Scientist: The target is a DUF4279 domain-containing protein from Pseudomonadota, with this sequence: MITTVNQDDCLDYFVVVHGIDPQTYERMAVHFECRRGGVRPTDQSRFISIPVTVGTLGSTLAWVKTELNGRHYELHLIVSVATNLSWGEVLIPAQIALLAGQAEAAIKIVFQLKRT

The binder is an antibody Fv, its heavy (HC) and light (LC) chains each numbered sequentially. It starts as: VH: QVQLQQSDAELVKPGASVKISCKASGYTATYRVIHWVKQKPEQGLEWIGYIGQKSGKTKYNEKFKGKATLTADKSSSTAYMQLNSLTSEDSAVYFCKMGPDHYWGQGTTLTVSS VL: DIVMTQSQKFMSTSLGNRVSVTCKASQNVNDFLAWFQQKPGQSPKTLIYSASYRHSGVPDRFTGSGSGTDFTLTINNVQSEDLAEYFCQQDYSEPDTFGGGTKLEIK

The two are predicted to dock like this:
């Protein structure tokens, strides 16, 4: 699945959905038990962050695409890497890239320094 | 519209256990994530963990593993935090907070007195 | 753990002034940053979440800005009811962590 070069690295995965209406936001907050989200003041559109694992990613993306069928939204798969190195690699298997592509999800990789 | 009502203040002896409740009301509140936060007098805020009220899934700050146990009762829309083996360091105000929109409960004061 | 630093513990201002409360994260938290107001003896009240989005019912004189590691809560036209302590919180990476707080006093 998604991996890093350094075995001590910490990986977290999120699906972030932007540009959703309040009713969809509420359904997602309940369905996925989301802990993070927000509202854009200018148009009252919302975004929500859905925690995922490599095992739940496919079903999460499929659910979101079905729920938002025919609506405008922006979808990101965030791969967050906490590392104690000044560099790193992330391997994204073809199956994960295919799932993201089918859901029209951009993949965003975020590196952080792991501090002790 | 969303409201979190916490149980009353507690005065307990060292070594005892206590169970603090947080009852959620409002649209879909019973299926939201509930976080717990500790605030000691004259100290900052510490995140204890959360529970998904639908799934019962929990996550804990490592500092509170073994100290705190989070549960939820879907039928009463109530989340609970049990604190074990109480010491004076556990004397604090404890808040529940509903995600993702950060609605706060009114707080429950715990006093552990020898 | 991500350390949230509010470098000023205490700030003083006058009615009608503009004041800025700062918060620095030890690591990138994107925009997963909230600001809370707490008055003595009360529970925290959410002002801002996701760095810049006002919570329901919060006056527009409160604004949040920043992303990544450096964040600012700006209070325009300070009112007497703004006498409070202000905390930042990140919820990007577990454990969630809070800043140490900034107490705002009005001369």
């Amino acid at each position: 699945m998604i991996t890093t070069v350094n075995q001590d690295d910490c990986l977290d995965y999120f699906v972030v959905v932007h540009g959703i209406d309040p009713q969809t936001y509420e359904r997602m907050a309940v369905h996925f038990e989301c802990r993070r989200g927000g509202v854009r003041p200018t148009d009252q559109s919302r975004f929500i962050s859905i925690p995922v694992t490599v095992g739940t990613l496919g079903s999460t993306l499929a659910w979101v695409k079905t729920e938002l069928n025919g609506r405008h939204y922006e979808l990101h798969l965030i791969v967050s890497v906490a590392t104690n190195l000044s560099w790193g690699e992330v391997l994204i298997p073809a199956q994960i890239a295919l799932l993201a592509g089918q859901a029209e999800a951009a993949i965003k990789i975020v590196f952080q320094l792991k501090r002790t | 519209q969303v409201q979190l009502q916490q149980s009353d203040a507690e005065l307990v002896k060292p070594g005892a256990s206590v169970k603090i409740s947080c009852k959620a009301s409002g649209y879909t509140a019973t299926y939201r994530v509930i976080h717990w936060v500790k605030q000691k007098p004259e100290q900052g805020l510490e995140w204890i963990g959360y529970i998904g009220q639908k799934s019962g899934k929990t996550k804990y700050n490592e500092k509170f593993k073994g100290k705190a146990t989070l549960t939820a009762d879907k039928s009463s829309s109530t989340a609970y935090m049990q604190l074990n083996s109480l010491t004076s360091e556990d004397s604090a105000v404890y808040f529940c907070k509903m995600g993702p929109d950060h609605y706060w409960g009114q707080g429950t004061t715990l006093t552990v007195s020898s | 753990d991500i350390v949230m630093t509010q470098s000023q513990k205490f700030m003083s201002t006058s009615l009608g002034n503009r004041v800025s409360v700062t918060c620095k994260a030890s690591q990138n938290v994107n925009d997963f940053l909230a600001w809370f107001q707490q008055k003595p003896g009360q529970s925290p009240k959410t002002l801002i979440y996701s760095a810049s989005y006002r919570h329901s019912g919060v006056p527009d004189r409160f604004t949040g800005s920043g992303s990544g590691t450096d964040f600012t809560l700006t209070i325009n036209n300070v009112q007497s009811e703004d006498l409070a302590e202000y905390f930042c919180q990140q919820d990007y990476s577990e454990p969630d962590t809070f800043g140490g707080g900034t107490k705002l006093e009005i001369k």

Where does it sit?

Colleague: Across a target helix bearing E26 and V30, a loop from E33 to R36, and neighboring strands. The structures here are modeled, so every effect on binding is a prediction, not a measurement.

Scientist: The first step is HC G99→L in CDR-H3, where glycine only grazes target C34. What happens?

Colleague: Predicted affinity increases greatly, making this the current lead. Leucine rests against target R35 and the pose shifts: LC N30 gains a hydrogen bond to target D12, and LC D31 a salt bridge to target R36. The added bulk may help both by filling space and by reseating the antibody.

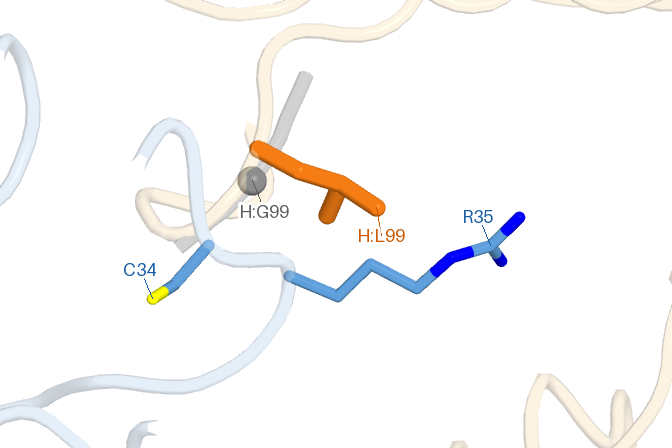
HC G99→L beside target C34 and R35, with the old side chain gray, the new one orange and target residues blue. Throughout, dashed lines are the polar contacts of just the one model drawn; the text counts only contacts that most of the models share.

Scientist: What about HC V33→I with LC Y92→F? The valine touches target E33, and the tyrosine hydrogen-bonds to target D12.

Colleague: Predicted affinity decreases. Isoleucine adds contact with target C34 and R35, but phenylalanine cannot hydrogen-bond to D12, and LC N30 loses its bond there too. Leaving that carboxylate without these partners may outweigh the extra packing.

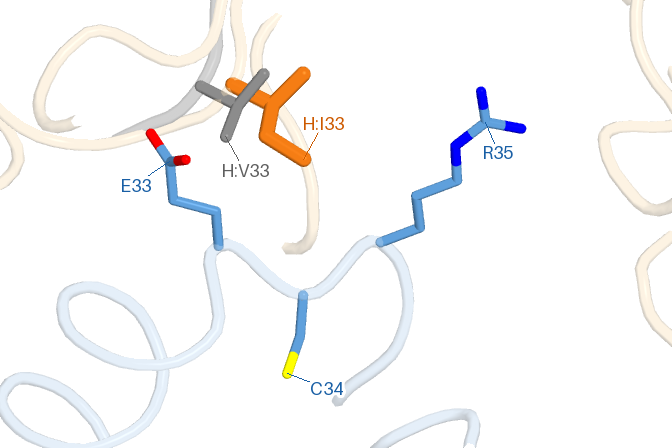
HC V33→I with target E33, C34 and R35.

Scientist: Back on the current lead, LC N30 in CDR-L1 hydrogen-bonds to target D12. How does LC N30→F fare?

Colleague: It is less likely to bind, by the model. The ring spreads over target S80, V81, A82, V110 and Q112, but the D12 bond goes, along with polar links to target R36. The new packing apparently falls short of repaying them.

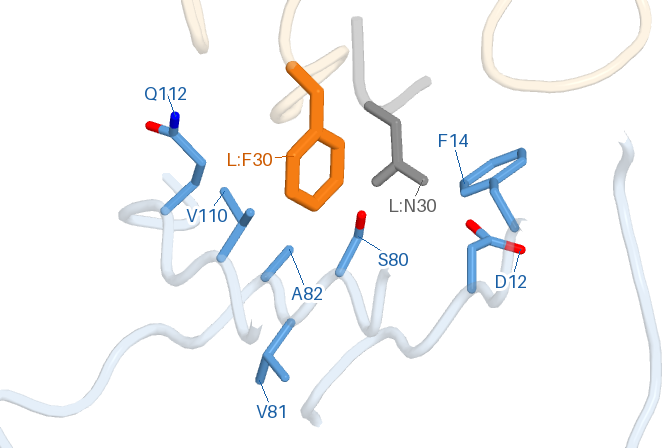
LC N30→F with target D12, S80, A82, V110 and Q112.

Scientist: Suppose HC L99→S, LC N30→F and LC Y92→F come together, replacing the leucine against target R35 and both hydrogen-bond partners of target D12.

Colleague: That decreases predicted affinity. Serine still touches R35, while LC F30 meets target V110 and LC F92 meets target Q112. Neglect of D12 is again plausible, though the smaller serine could contribute.

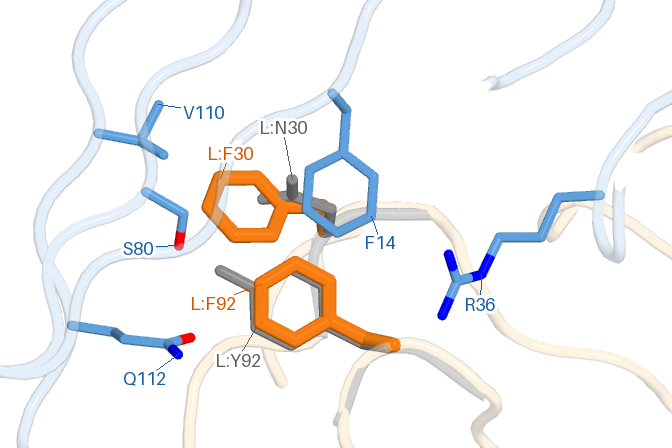
LC N30→F and Y92→F near target R36, V110 and Q112, with the old binder laid onto the new pose.

Scientist: And LC Y92→F alone, removing just the hydroxyl that bonds to target D12?

Colleague: Predicted affinity decreases here too. The ring settles against target S80 and Q112, and LC N30 also lets go of D12. This suggests that this CDR-L3 position needs a polar group able to engage the aspartate.

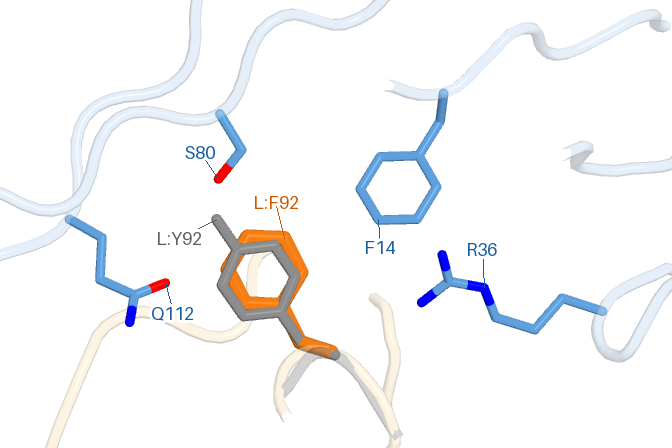
LC Y92→F near target F14, R36, S80 and Q112, with the old binder laid onto the new pose.

Scientist: The next step pairs LC N30→F with LC Y92→R. Both old residues hydrogen-bond to target D12.

Colleague: This design is more likely to bind, by the model, and becomes the current lead. Arginine forms a salt bridge with D12, while phenylalanine covers target C10, D12 and S80 through A82. Since the same phenylalanine is unfavorable alone, its packing probably pays off once arginine satisfies the nearby charge.

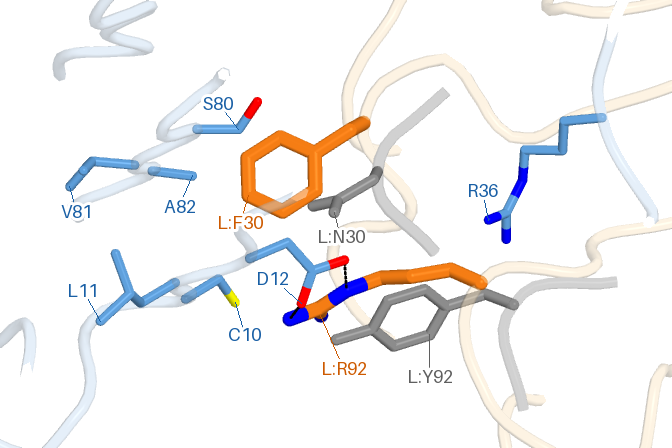
LC N30→F and Y92→R with target C10, D12, S80, V81 and A82.

Scientist: What of HC Y31→F with LC Y49→S? The first tyrosine touches target V30; the second, in the framework, lies on target G38 and hydrogen-bonds to the V39 backbone.

Colleague: The pair decreases predicted affinity. Phenylalanine keeps the V30 contact, but serine scarcely reaches target G37. Losing the tyrosine's hold on that strand is the likelier cause, though this step cannot separate the two.

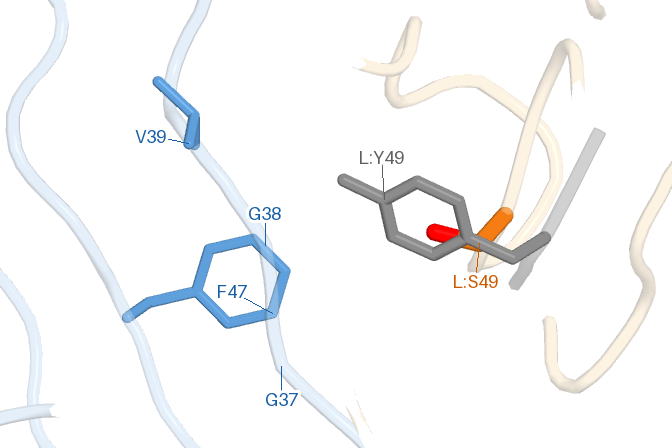
LC Y49→S with target G37, G38, V39 and F47.

Scientist: LC F30 covers target C10, D12 and S80 through A82. What does LC F30→H do?

Colleague: Predicted affinity decreases sharply. Histidine retains C10, D12 and S80, even hydrogen-bonding to S80, but gives up V81 and A82. The patch seems to value a broad nonpolar ring above an added hydrogen bond.

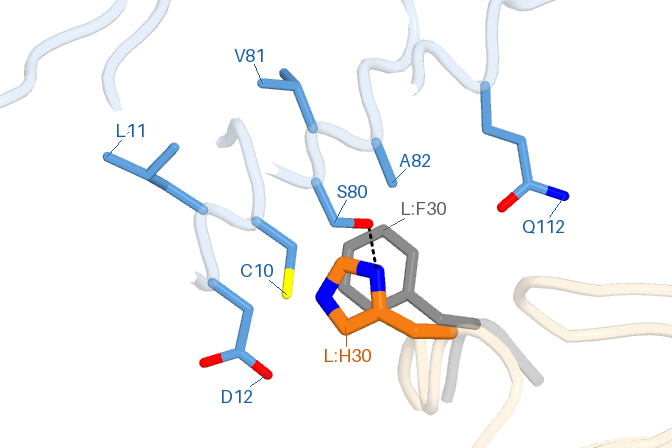
LC F30→H with target C10, D12, S80, V81 and A82.

Scientist: Now take HC V33→W and LC R92→Y. Valine touches target E33, and arginine pairs with target D12.

Colleague: The result is far less likely to bind, by the model. No reliable pose emerges, so contacts cannot explain it. Tryptophan may crowd the target loop, and tyrosine restores the unfavorable pairing of LC F30 with Y92.

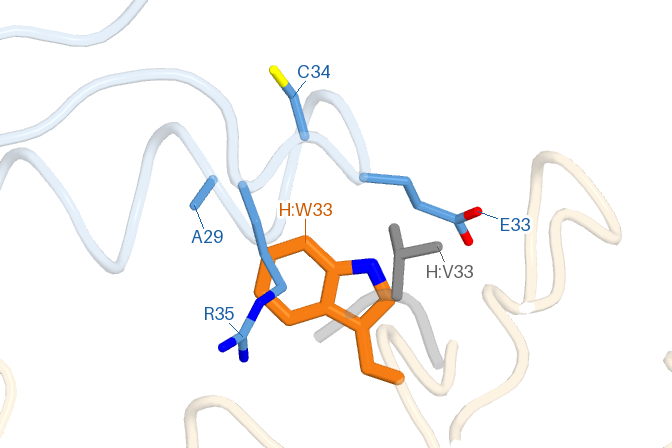
HC V33→W with target A29, E33, C34 and R35.

Scientist: How about HC K54→R with LC N28→I? The lysine, in CDR-H2, contacts target V30 and E33. The asparagine touches target C10 and A82 and hydrogen-bonds to Q112.

Colleague: Predicted affinity increases, and both changes enter the current lead. Arginine bonds to the backbone of target V30 and H31 and forms a salt bridge with E33. Isoleucine lies against target C10, A82 and K114. Arginine's multiple donors may suit the helix end, and isoleucine the nonpolar patch, but neither is isolated.

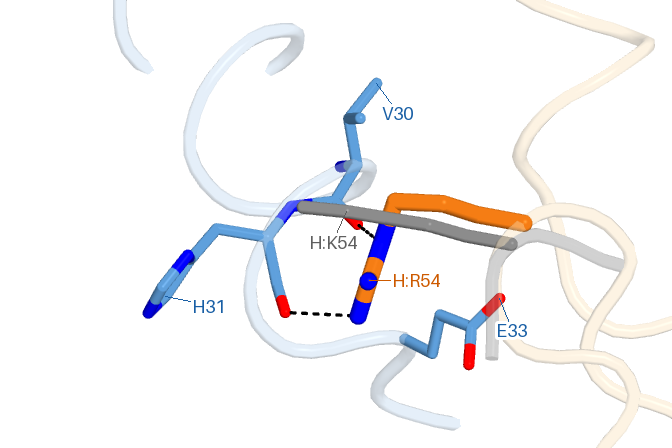
HC K54→R with target V30, H31 and E33.

Scientist: What does LC Y49→S do by itself? The tyrosine still rests on target G38 and bonds to the V39 backbone.

Colleague: It decreases predicted affinity. Serine makes no lasting contact with the target. Glycines leave this strand's backbone exposed, which probably suits a flat ring with a far-reaching hydroxyl.

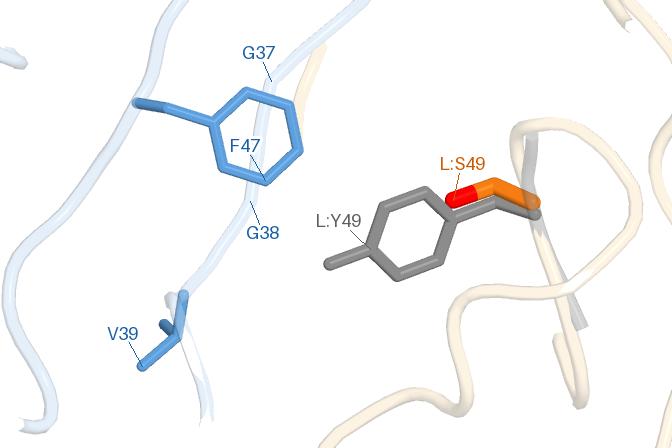
LC Y49→S beside target G37, G38, V39 and F47.

Scientist: Consider HC R54→H, LC F30→N and LC F32→D. The arginine holds target V30, H31 and E33, F30 covers the patch around target A82, and F32 touches target F14 and R36.

Colleague: There is a large decrease in predicted affinity, with no dependable placement of the antibody. Removing two aromatic surfaces and arginine's reach could weaken several anchors at once, but the blame cannot be divided.

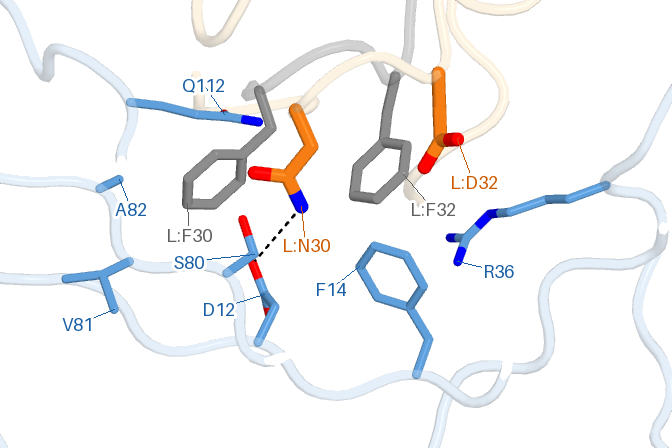
LC F30→N and F32→D with target D12, F14, R36 and A82.

Scientist: Another step combines HC H35→R, HC L99→F and LC Y49→F. Histidine brushes target R35, leucine leans on it, and tyrosine contacts target G38 and V39.

Colleague: By the model, this is much less likely to bind, and its pose is uncertain. Possible causes are a positive charge beside target R35, crowding by the larger HC F99, and loss of the hydroxyl that bonds to V39.

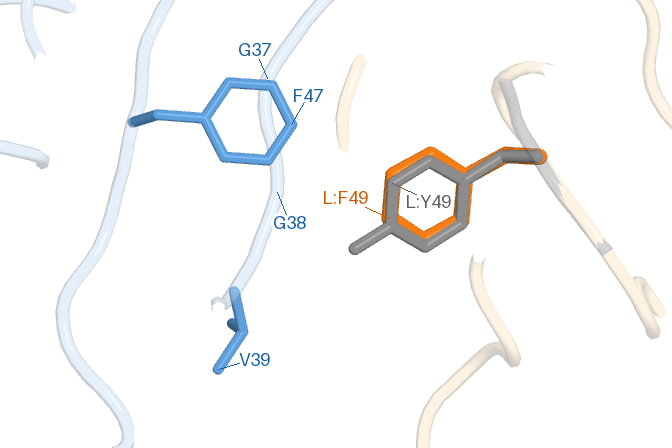
LC Y49→F near target G37, G38, V39 and F47, with the variant laid onto the earlier design's pose.

Scientist: LC D91 has a salt bridge and a backbone hydrogen bond with target R36. What follows from LC D91→E?

Colleague: Predicted affinity is essentially unchanged, so the current lead stays. Glutamate keeps the backbone bond and touches target R35 but loses the salt bridge, perhaps an even trade.

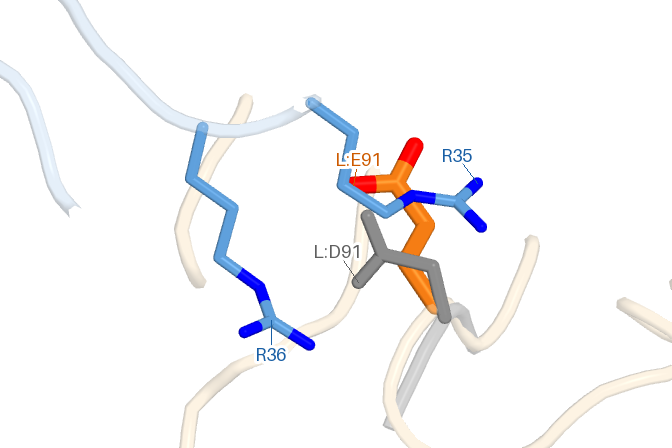
LC D91→E with target R35 and R36.

Scientist: And HC R32→N with HC G52→P? The arginine forms a salt bridge with target E26 and touches A29, while the glycine just skims target E33.

Colleague: Predicted affinity decreases steeply, leaving no trustworthy pose to inspect. Asparagine cannot replace the charge pairing with E26, and proline may distort CDR-H2; either could be responsible.

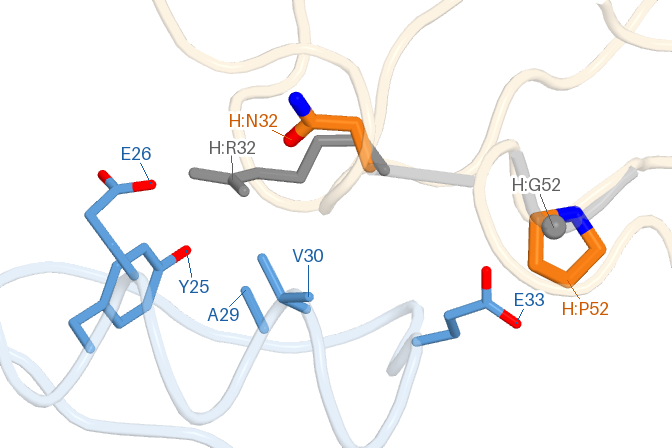
HC R32→N and G52→P near target E26, A29 and E33, with the variant laid onto the earlier design's pose.

Scientist: What if LC D91→E comes with HC H102→D and LC P95→D? The aspartate holds target R36, while the histidine and proline have no stable target contact.

Colleague: Together they increase predicted affinity and join the current lead. LC E91 makes backbone hydrogen bonds with target R35 and R36, and LC D95 makes one with R35. HC D102 stays off the target. CDR-L3 may fit the arginines better without proline, helped by added negative charge, but no single change can claim the gain.

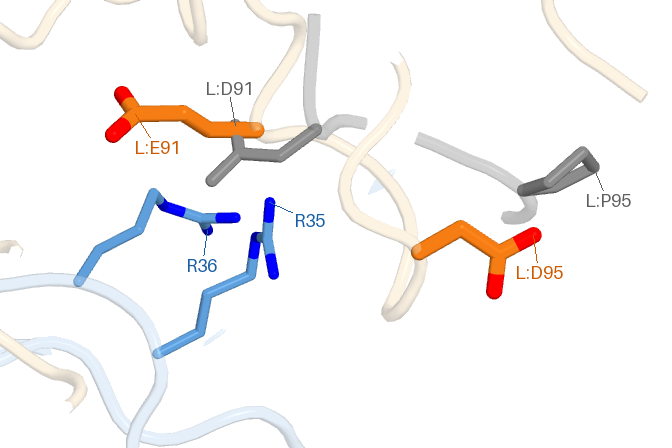
LC D91→E and P95→D with target R35 and R36.

Scientist: Take HC Y27→F with LC F30→K. The tyrosine has no persistent target contact; the phenylalanine now covers target C10 through D12, S80 through A82, and Q112.

Colleague: That design is far less likely to bind, by the model. HC F27 remains out of contact. Lysine gains a salt bridge to target D12 and hydrogen bonds to C10 and S80, yet loses L11, V81 and Q112. As with histidine, polar bonds seem a poor substitute for the ring's coverage, although the HC change may contribute.

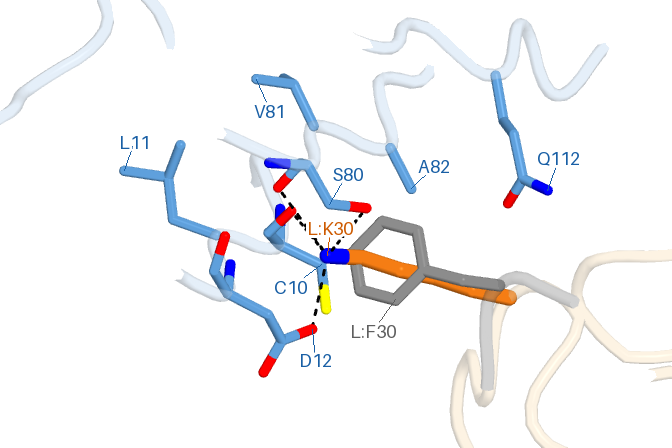
LC F30→K with target C10, L11, D12, S80, V81 and Q112.

Scientist: Which design comes out best overall?

Colleague: The one carrying HC K54→R, G99→L and H102→D with LC N28→I, N30→F, D91→E, Y92→R and P95→D. Its predicted affinity is far above the starting design's, and its interface is modeled with confidence. Its sequence is: VH: QVQLQQSDAELVKPGASVKISCKASGYTATYRVIHWVKQKPEQGLEWIGYIGQRSGKTKYNEKFKGKATLTADKSSSTAYMQLNSLTSEDSAVYFCKMLPDDYWGQGTTLTVSS VL: DIVMTQSQKFMSTSLGNRVSVTCKASQIVFDFLAWFQQKPGQSPKTLIYSASYRHSGVPDRFTGSGSGTDFTLTINNVQSEDLAEYFCQQERSEDDTFGGGTKLEIK

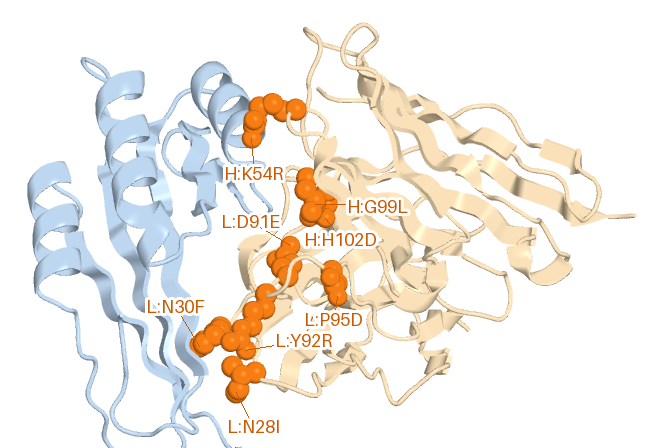
The whole final complex, with the target pale blue, the binder pale orange and side chains that differ from the start as orange spheres.

Scientist: So what does this target want from a binder?

Colleague: On the target strands around C10 and A82, the predictions favor nonpolar coverage from LC F30, provided LC R92 pairs with target D12, with LC I28 alongside. Around target R35 and R36, they favor HC L99 for packing and an acidic CDR-L3 offering backbone hydrogen bonds, with LC F32 close by. The target's G38 and V39 suit tyrosine at LC 49. At the helix, the favored design uses arginines: HC R32 for target E26 and HC R54 for the backbone of target V30 and H31.

The predictions argue against histidine or lysine at LC 30, phenylalanine at LC 92 and serine at LC 49. More tentatively, since the evidence comes from combined changes, they discourage extra bulk at HC 33, positive charge at HC 35 and proline at HC 52. Above all, they favor adding packing while keeping the target's nearby charges paired.